The target was a DUF2620 family protein from Faecalibaculum rodentium, possibly a single domain of it.

Target sequence: MSFVAYQENENAALIEQYGNGQVEVKVMGDLQAAMALKNGEADYYFGSCQTGAGGALSMAIALNGMSKCIPVAMVGKVLDDAEIAQAIAEGKTAFGFVPESAASVIPVIMNELLK

The binder was an antibody Fv, numbered sequentially along each chain.

Starting design: VH: QVQLVQSGAEVKKPGSSVKVSCKASGGSLSGHFISWVRQAPGQGLEWMGWIHSSIGVTNYAQKFQGRVIITADESSNTAYMELNSLKSEDTAVYYCAKELLKVDYDDGNHIVYFMDIWGQGTMVTVSS VL: DIVLTQTPLSLPVSLGDQASISCRSSQSLLDSDGNTFLHWYLQKPGQSPKLLIYKVSNRASGVPDRFSGSGSGTDFTLKISRVEAEDLGVYFCSQHNADSEVTFGAGTKLELK

A model of the two together, with the target as the first chain:
């Protein structure tokens, strides 16, 4: 199972920490990460930006479709564990969040993905 | 505040091509999707395709695949739509529209987008 | 291809009347996420279309509360509780499913009797 994180080494470290030795994480730009997801070179996309949405997910939406993308943590709204689980059950593979929320949402996403 | 200003009306012969421009003012096209929609006289709206203005990725309606080319020039803040092999049934007003991405907080942060800002339209008449 | 069928195509009204416009989809617009990307636009004479309602029932910014949208699956309705002169024009429903083409209904012309 391959994961792609863009812009943040801390995101990659969190993904690895909760990956149980089962994941490969690469840090790359948002275009390259979105292409990796589109091409099947990566299974999942993690992106962060100040809003948790547009900047984090713009390239993922353009290349993979908005149906694959979800902002899990934004200014003013952070999804709870059940909502994150539901998004994953719906087939979301690209996750957007504000940097301040990475430590809270990445563990939940990883636990759900590795079930 | 953001406005989309399109190029002027054109009269074309069958078999020729047309290229309509759509320039943004009061804001940037960068990072936004631009759709093109046409409306034949007295008829409804017909979506032609969109482009991501920064990276040039396009999605064309199947009806226009192979005849339409949508491009964007981020440095001039302008999108373009070119329609080739024109026929009389291509006589229409052609609109550009900027998509707005909205997050629905009440629906688990699901993403929705729609055509928010429309250009004024460009009449293209195809006649012999 | 998703086909949107609007009825009526012409709706003559008097000012102050309630108006109701139907949009029927050839297939369900309910996606696997539980979303329905059914929108309504108003095109006034000589103008470009403007967004009125998004995702079935959400009014766009600046749209008066006399406009309401409802429906699910294949059947959708736009209602105007009290028609005003500025409401006259052609109403289009559209579907904008995430991974498919955008399509529009043929339009409903709201006009004075």
């Amino acid at each position: 199972m391959s994961f792609v994180a863009y812009q943040e080494n801390e995101n990659a470290a969190l993904i690895e920490q909760y990956g149980n030795g089962q994941v490969e994480v690469k840090v790359m730009g948002d275009l390259q990460a979105a292409m990796a997801l589109k091409n099947g070179e990566a299974d999942y996309y993690f992106g962060s930006c100040q809003t948790g949405a547009g900047g984090a997910l713009s390239m993922a939406i353009a290349l993979n479709g908005m149906s694959k993308c979800i902002p899990v943590a934004m200014v003013g709204k952070v999804l709870d564990d059940a909502e994150i689980a539901q998004a994953i059950a719906e087939g979301k593979t690209a996750f957007g969040f504000v940097p301040e929320s990475a430590a809270s949402v990445i563990p939940v996403i990883m636990n759900e993905l590795l079930k | 505040q953001v406005q989309l200003v399109q190029s002027g009306a054109e009269v074309k012969k069958p078999g020729s091509s047309v290229k309509v421009s759509c320039k943004a003012s009061g804001g940037s096209l960068s990072g936004h999707f631009i759709s093109w929609v046409r409306q034949a006289p007295g008829q409804g709206l017909e979506w032609m395709g969109w482009i991501h203005s920064s990276i040039g990725v396009t999605n064309y309606a199947q009806k226009f695949q192979g005849r339409v080319i949508i491009t964007a020039d981020e440095s001039s803040n302008t999108a373009y739509m070119e329609l080739n092999s024109l026929k009389s049934e291509d006589t229409a007003v052609y609109y550009c529209a900027k998509e707005l991405l909205k997050v629905d907080y009440d629906d688990g942060n699901h993403i929705v987008y729609f055509m928010d800002i429309w250009g004024q339209g460009t009449m293209v008449t195809v006649s012999s | 291809d998703i086909v949107l069928t609007q009825t009526p195509l012409s709706l003559p009204v008097s000012l102050g009347d309630q108006a109701s416009i139907s949009c029927r989809s050839s297939q369900s617009l309910l996606d696997s996420d539980g979303n329905t990307f059914l929108h309504w636009y108003l095109q006034k004479p000589g103008q470009s279309p403007k967004l009125l309602i998004y995702k079935v029932s959400n009014r766009a910014s600046g749209v008066p509360d006399r406009f309401s949208g409802s429906g699910s699956g294949t059947d959708f309705t736009l209602k105007i509780s009290r028609v005003e002169a500025e409401d006259l024009g052609v109403y289009f429903c559209s579907q904008h499913n995430a991974d498919s083409e955008v399509t529009f209904g043929a339009g409903t012309k709201l006009e004075l009797k």

The site ran from a largely nonpolar helix (target S58 to L63) past M66 to a strand bearing P71 and a loop bearing M74 and K77, with E90 and K92 at one edge. All structures and binding changes were computed, and none was measured at the bench. Each trial mutated the template, meaning the best design so far.

## Trial 1

With heavy F33G, V57M and N109I and light D33W, the Fv was expected to be a much weaker binder. It could not be placed reliably on the target. In the template, heavy F33 covered target I61 and A62, heavy N109 hydrogen-bonded to the target P71 backbone, and light D33 formed a salt bridge with target K92. The replacements could not reproduce that chemistry, though no single loss could be blamed.

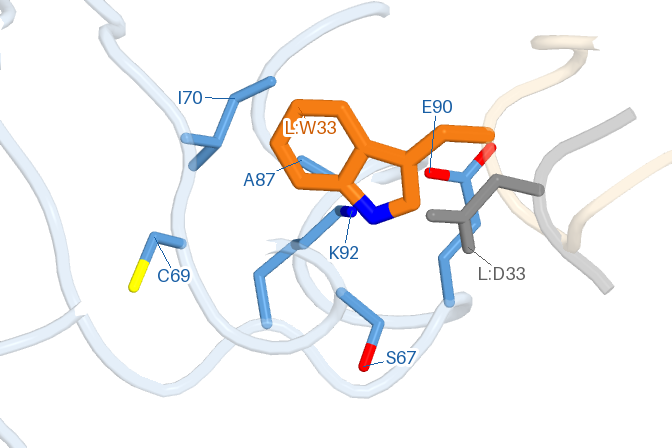
Light D33W is overlaid on the template's pose near target E90 and K92, with the old side chain gray, the new one orange and the target blue. Each close-up shows one of several predicted models, with close polar atoms joined by dashes; the description keeps to bonds found in a majority of the models.

## Trial 2

Heavy Y113L, in CDR-H3, gave what was expected to be a stronger binder, and it became the template. Leucine lay against target M66 as tyrosine had, while heavy L101 gained contact with target I61 and light D99 with target G65. The smaller side chain may have suited the flexible, nonpolar methionine while letting neighboring residues settle closer.

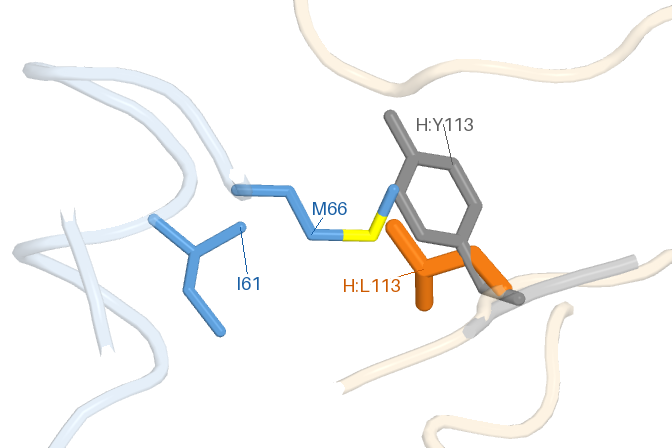
Heavy Y113L is shown with target I61 and M66.

## Trial 3

Combining heavy G31R, F33R, Y105H and N109D was predicted to make a far weaker binder. No dependable binding mode emerged. Arginine put a charge where heavy F33 had met nonpolar target I61 and A62, and aspartate lacked the hydrogen-bond donor that heavy N109 offered the target P71 backbone. Either could have contributed.

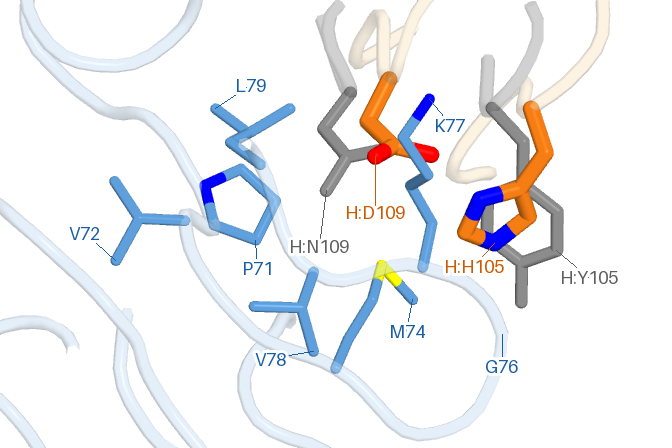
Heavy N109D and Y105H are overlaid on the template's pose beside target P71, M74, K77 and L79.

## Trial 4

Heavy N109I with light D33S, N97T and A98F yielded an expected weaker binder. Heavy I109 added contact with target M74 but gave up the hydrogen bond to target P71. Light S33 replaced the salt bridge with hydrogen bonds to target E90 and K92, light F98 touched target I61 instead of M66, and light T97 remained peripheral. Heavy L101 also lost target I61, and heavy H110 its hydrogen bond to target E90. Together, the new contacts apparently did not repay the losses.

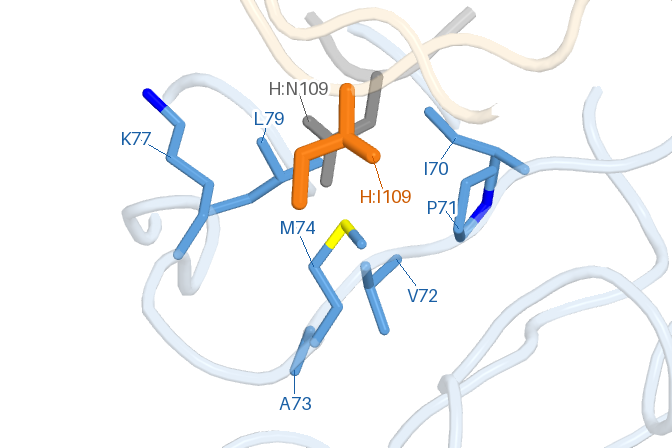
Heavy N109I is shown among target P71, M74, K77 and L79.

## Trial 5

The variant carrying heavy L101Q, V103I and L113V and light F37L was expected to be a much weaker binder. Its position on the target was unresolved. All four original residues made nonpolar contacts: heavy L101 with target I61, heavy V103 with target P71 and M74, and heavy L113 and light F37 with target M66. Adding polarity and shrinking both M66 partners may have loosened this patch.

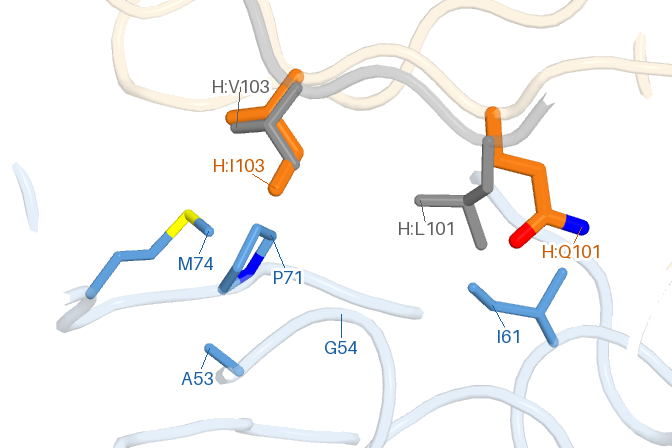
Heavy V103I and L101Q are shown with target I61, P71 and M74.

## Trial 6

Heavy I55L and V103L plus light N58T and A98P produced a far weaker predicted binder. The complex could not be modelled with confidence. Heavy I55 had fitted against target L31, M59 and L63, whereas light N58 had no consistent contact. Leucine branches differently from isoleucine and valine, so shape may have mattered, but the cause remained open.

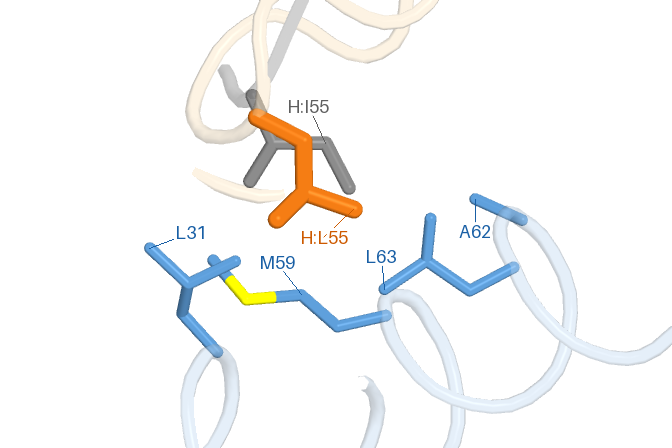
Heavy I55L is shown with target L31, M59, A62 and L63.

## Trial 7

On its own, light A98P was expected to give a weaker binder. Both alanine and proline touched target M66, so the contacts did not explain the drop. Proline restricts the backbone and removes its amide hydrogen, which may have suited this part of CDR-L3 poorly.

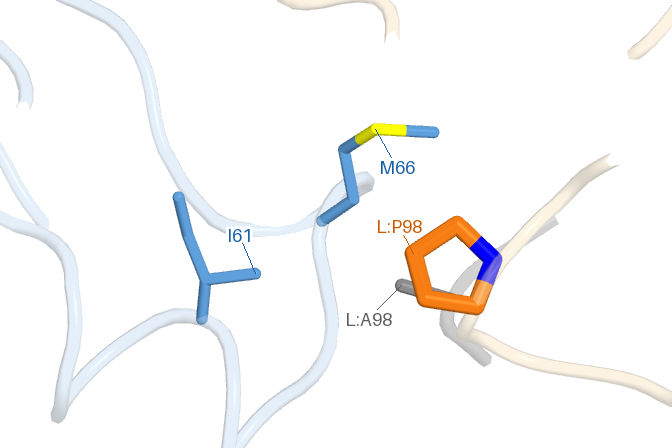
Light A98P is shown beside target I61 and M66.

## Trial 8

Heavy L101T and L113F, together with light F37W and N97W, made the Fv a much weaker binder in prediction. No trustworthy pose was found. Heavy L113 and light F37 had rested on target M66, with light N97 just grazing it. Larger aromatic groups may have crowded that methionine, while threonine offered target I61 less nonpolar surface.

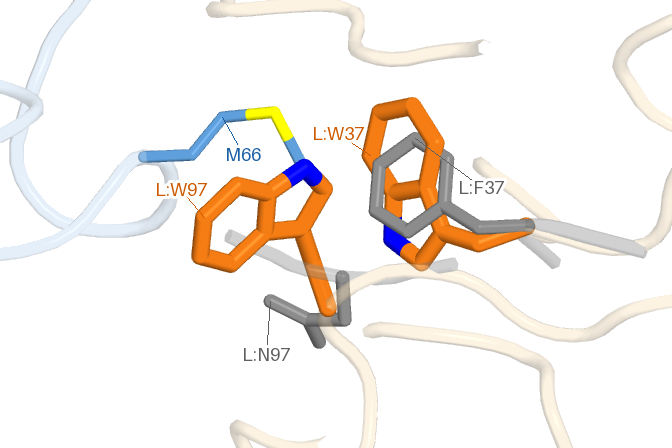
Light N97W and F37W are overlaid on the template's pose around target M66.

## Trial 9

With heavy G31S, S54I and D107S and light D33E, the Fv was expected to be a stronger binder, and all four mutations entered the template. Heavy I54 in CDR-H2 made a nonpolar contact with target M59, which serine had only brushed. Light E33 kept the salt bridge to target K92, still close to the like-charged target E90. Heavy position 31 lost its backbone hydrogen bond to target S58, and heavy position 107 had no stable contact either way. Better coverage of target M59 was a plausible source of the gain, but it was not tested alone.

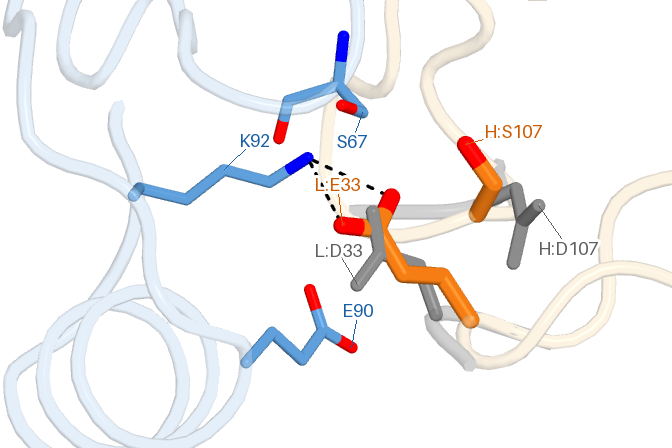
Light D33E and heavy D107S are shown with target S67, E90 and K92.

## Trial 10

Introducing heavy S31D, I55L, L101Y and L113T left a far weaker expected binder. Its docking was too uncertain to read new contacts. Heavy I55, L101 and L113 had supplied aliphatic surface to target M59, I61 and M66, respectively. Reshaping one and adding hydroxyl groups at the others may have spoiled that fit.

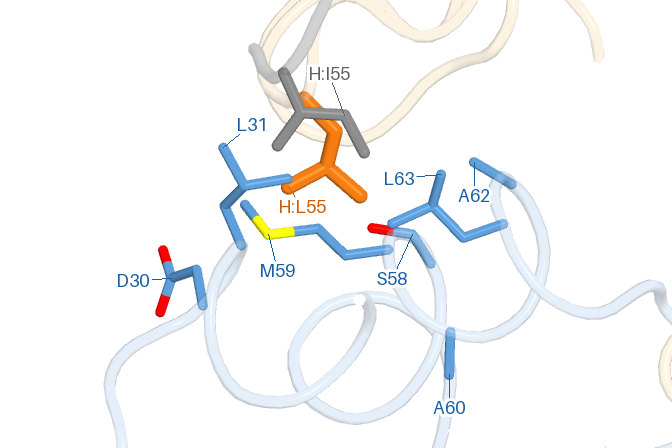
Heavy I55L is overlaid on the template's pose near target L31, M59 and L63.

## Trial 11

Heavy S31K, V57L, N109L and I111T were together predicted to give a much weaker binder. No reliable arrangement of the complex resulted. Heavy I111 had spanned target I61, M66, C69 and P71, a nonpolar surface likely ill suited to the smaller, polar threonine. Leucine at heavy 109 also could not supply asparagine's hydrogen bond. These effects could not be separated.

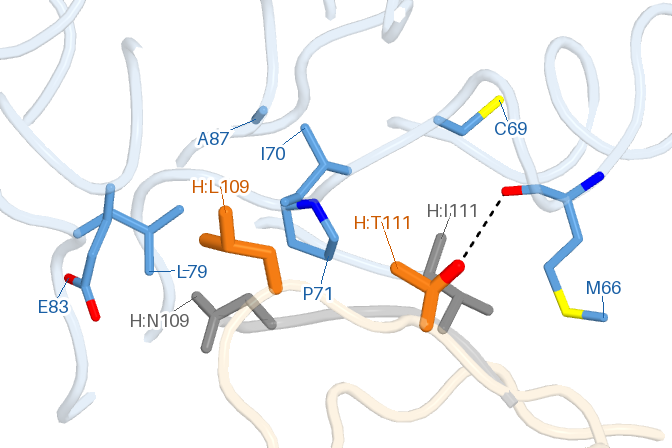
Heavy N109L and I111T are shown with target M66, C69, P71 and L79.

## Trial 12

The combination of heavy S31T, I54L, L101F and L113F was expected to be a far weaker binder. Heavy T31 and L54 kept their predecessors' contacts. Heavy F101, however, met target A53 and G54 instead of I61, while heavy F113 touched both target I61 and M66. Heavy H52 lost contact with target M59, and heavy I111 with target M66. The added rings may have displaced their neighbors.

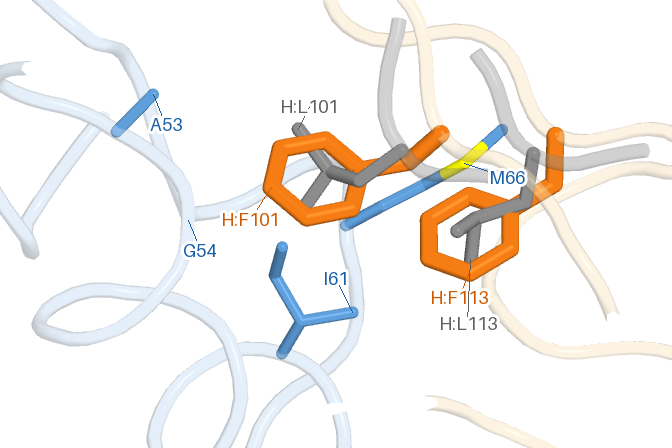
Heavy L101F and L113F are shown with target A53, G54, I61 and M66.

## Trial 13

Heavy N109T alone led to a weaker predicted binder. Threonine still touched target P71 and L79 and reached I70, but lost target K77 and the hydrogen bond to the P71 backbone. Heavy L101 gained target S58, whereas heavy I54 lost target M59, heavy Y105 lost target G76, and heavy H110 lost its hydrogen bond to target E90. Asparagine's amide probably helped hold CDR-H3 in place, with a reach that threonine lacked.

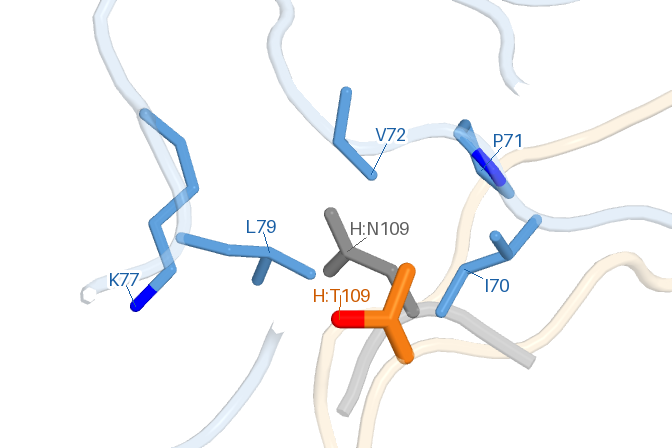
Heavy N109T is shown beside target I70, P71, K77 and L79.

## Trial 14

After heavy Y105S, the Fv was expected to be a weaker binder. Tyrosine had lain across target M74, G76 and K77, while serine reached only K77. The broad ring seemed to cover this loop in a way a small hydroxyl side chain could not.

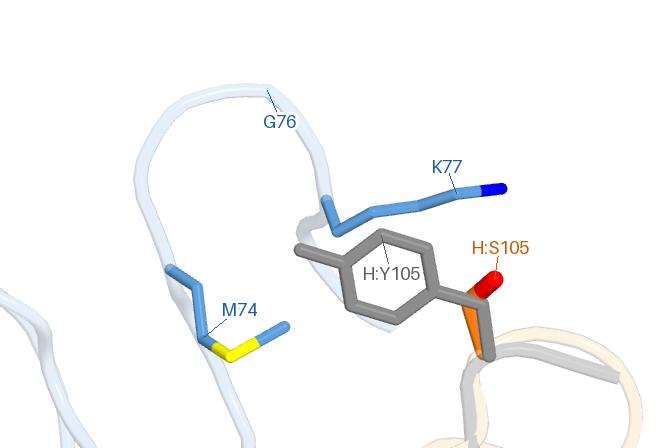
Heavy Y105S is shown with target M74, G76 and K77.

## Final design and the target's preferences

The best design came from trial 9 and carried heavy G31S, S54I, D107S and Y113L and light D33E. It was expected to be a much stronger binder than the start, with moderate confidence in its modelled interface.

Final design: VH: QVQLVQSGAEVKKPGSSVKVSCKASGGSLSSHFISWVRQAPGQGLEWMGWIHSIIGVTNYAQKFQGRVIITADESSNTAYMELNSLKSEDTAVYYCAKELLKVDYDSGNHIVLFMDIWGQGTMVTVSS VL: DIVLTQTPLSLPVSLGDQASISCRSSQSLLDSEGNTFLHWYLQKPGQSPKLLIYKVSNRASGVPDRFSGSGSGTDFTLKISRVEAEDLGVYFCSQHNADSEVTFGAGTKLELK

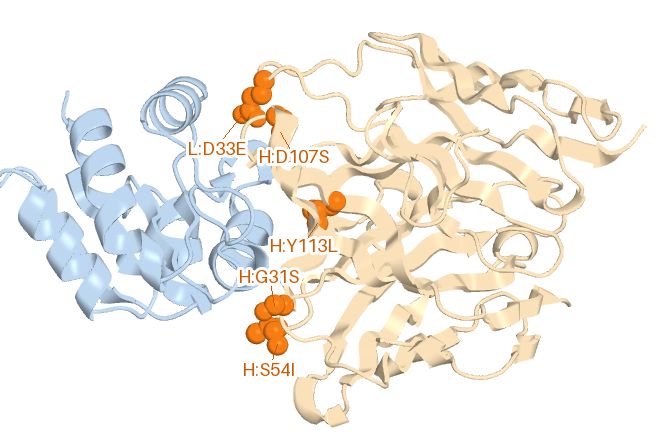
The final complex is shown with the target pale blue, the binder pale orange and side chains differing from the start as orange spheres.

The predictions favored closely fitted nonpolar side chains along the target helix: heavy F33 and L101 at target I61, and heavy I54 and I55 at target M59. Target M66 was met by heavy I111 and L113 and light F37 and A98. Single mutations gave the clearest evidence, favoring leucine over tyrosine at heavy 113, alanine over proline at light 98, an asparagine at heavy 109 bonding to the target P71 backbone, and a tyrosine at heavy 105 covering target M74 to K77.

At the charged edge, the best design kept an acidic light 33 beside target K92 and a hydrogen bond from heavy H110 to target E90. More tentatively, since these changes came only in combinations, the predictions argued against polar or charged replacements facing the nonpolar patch and against added aromatic bulk around target I61 and M66.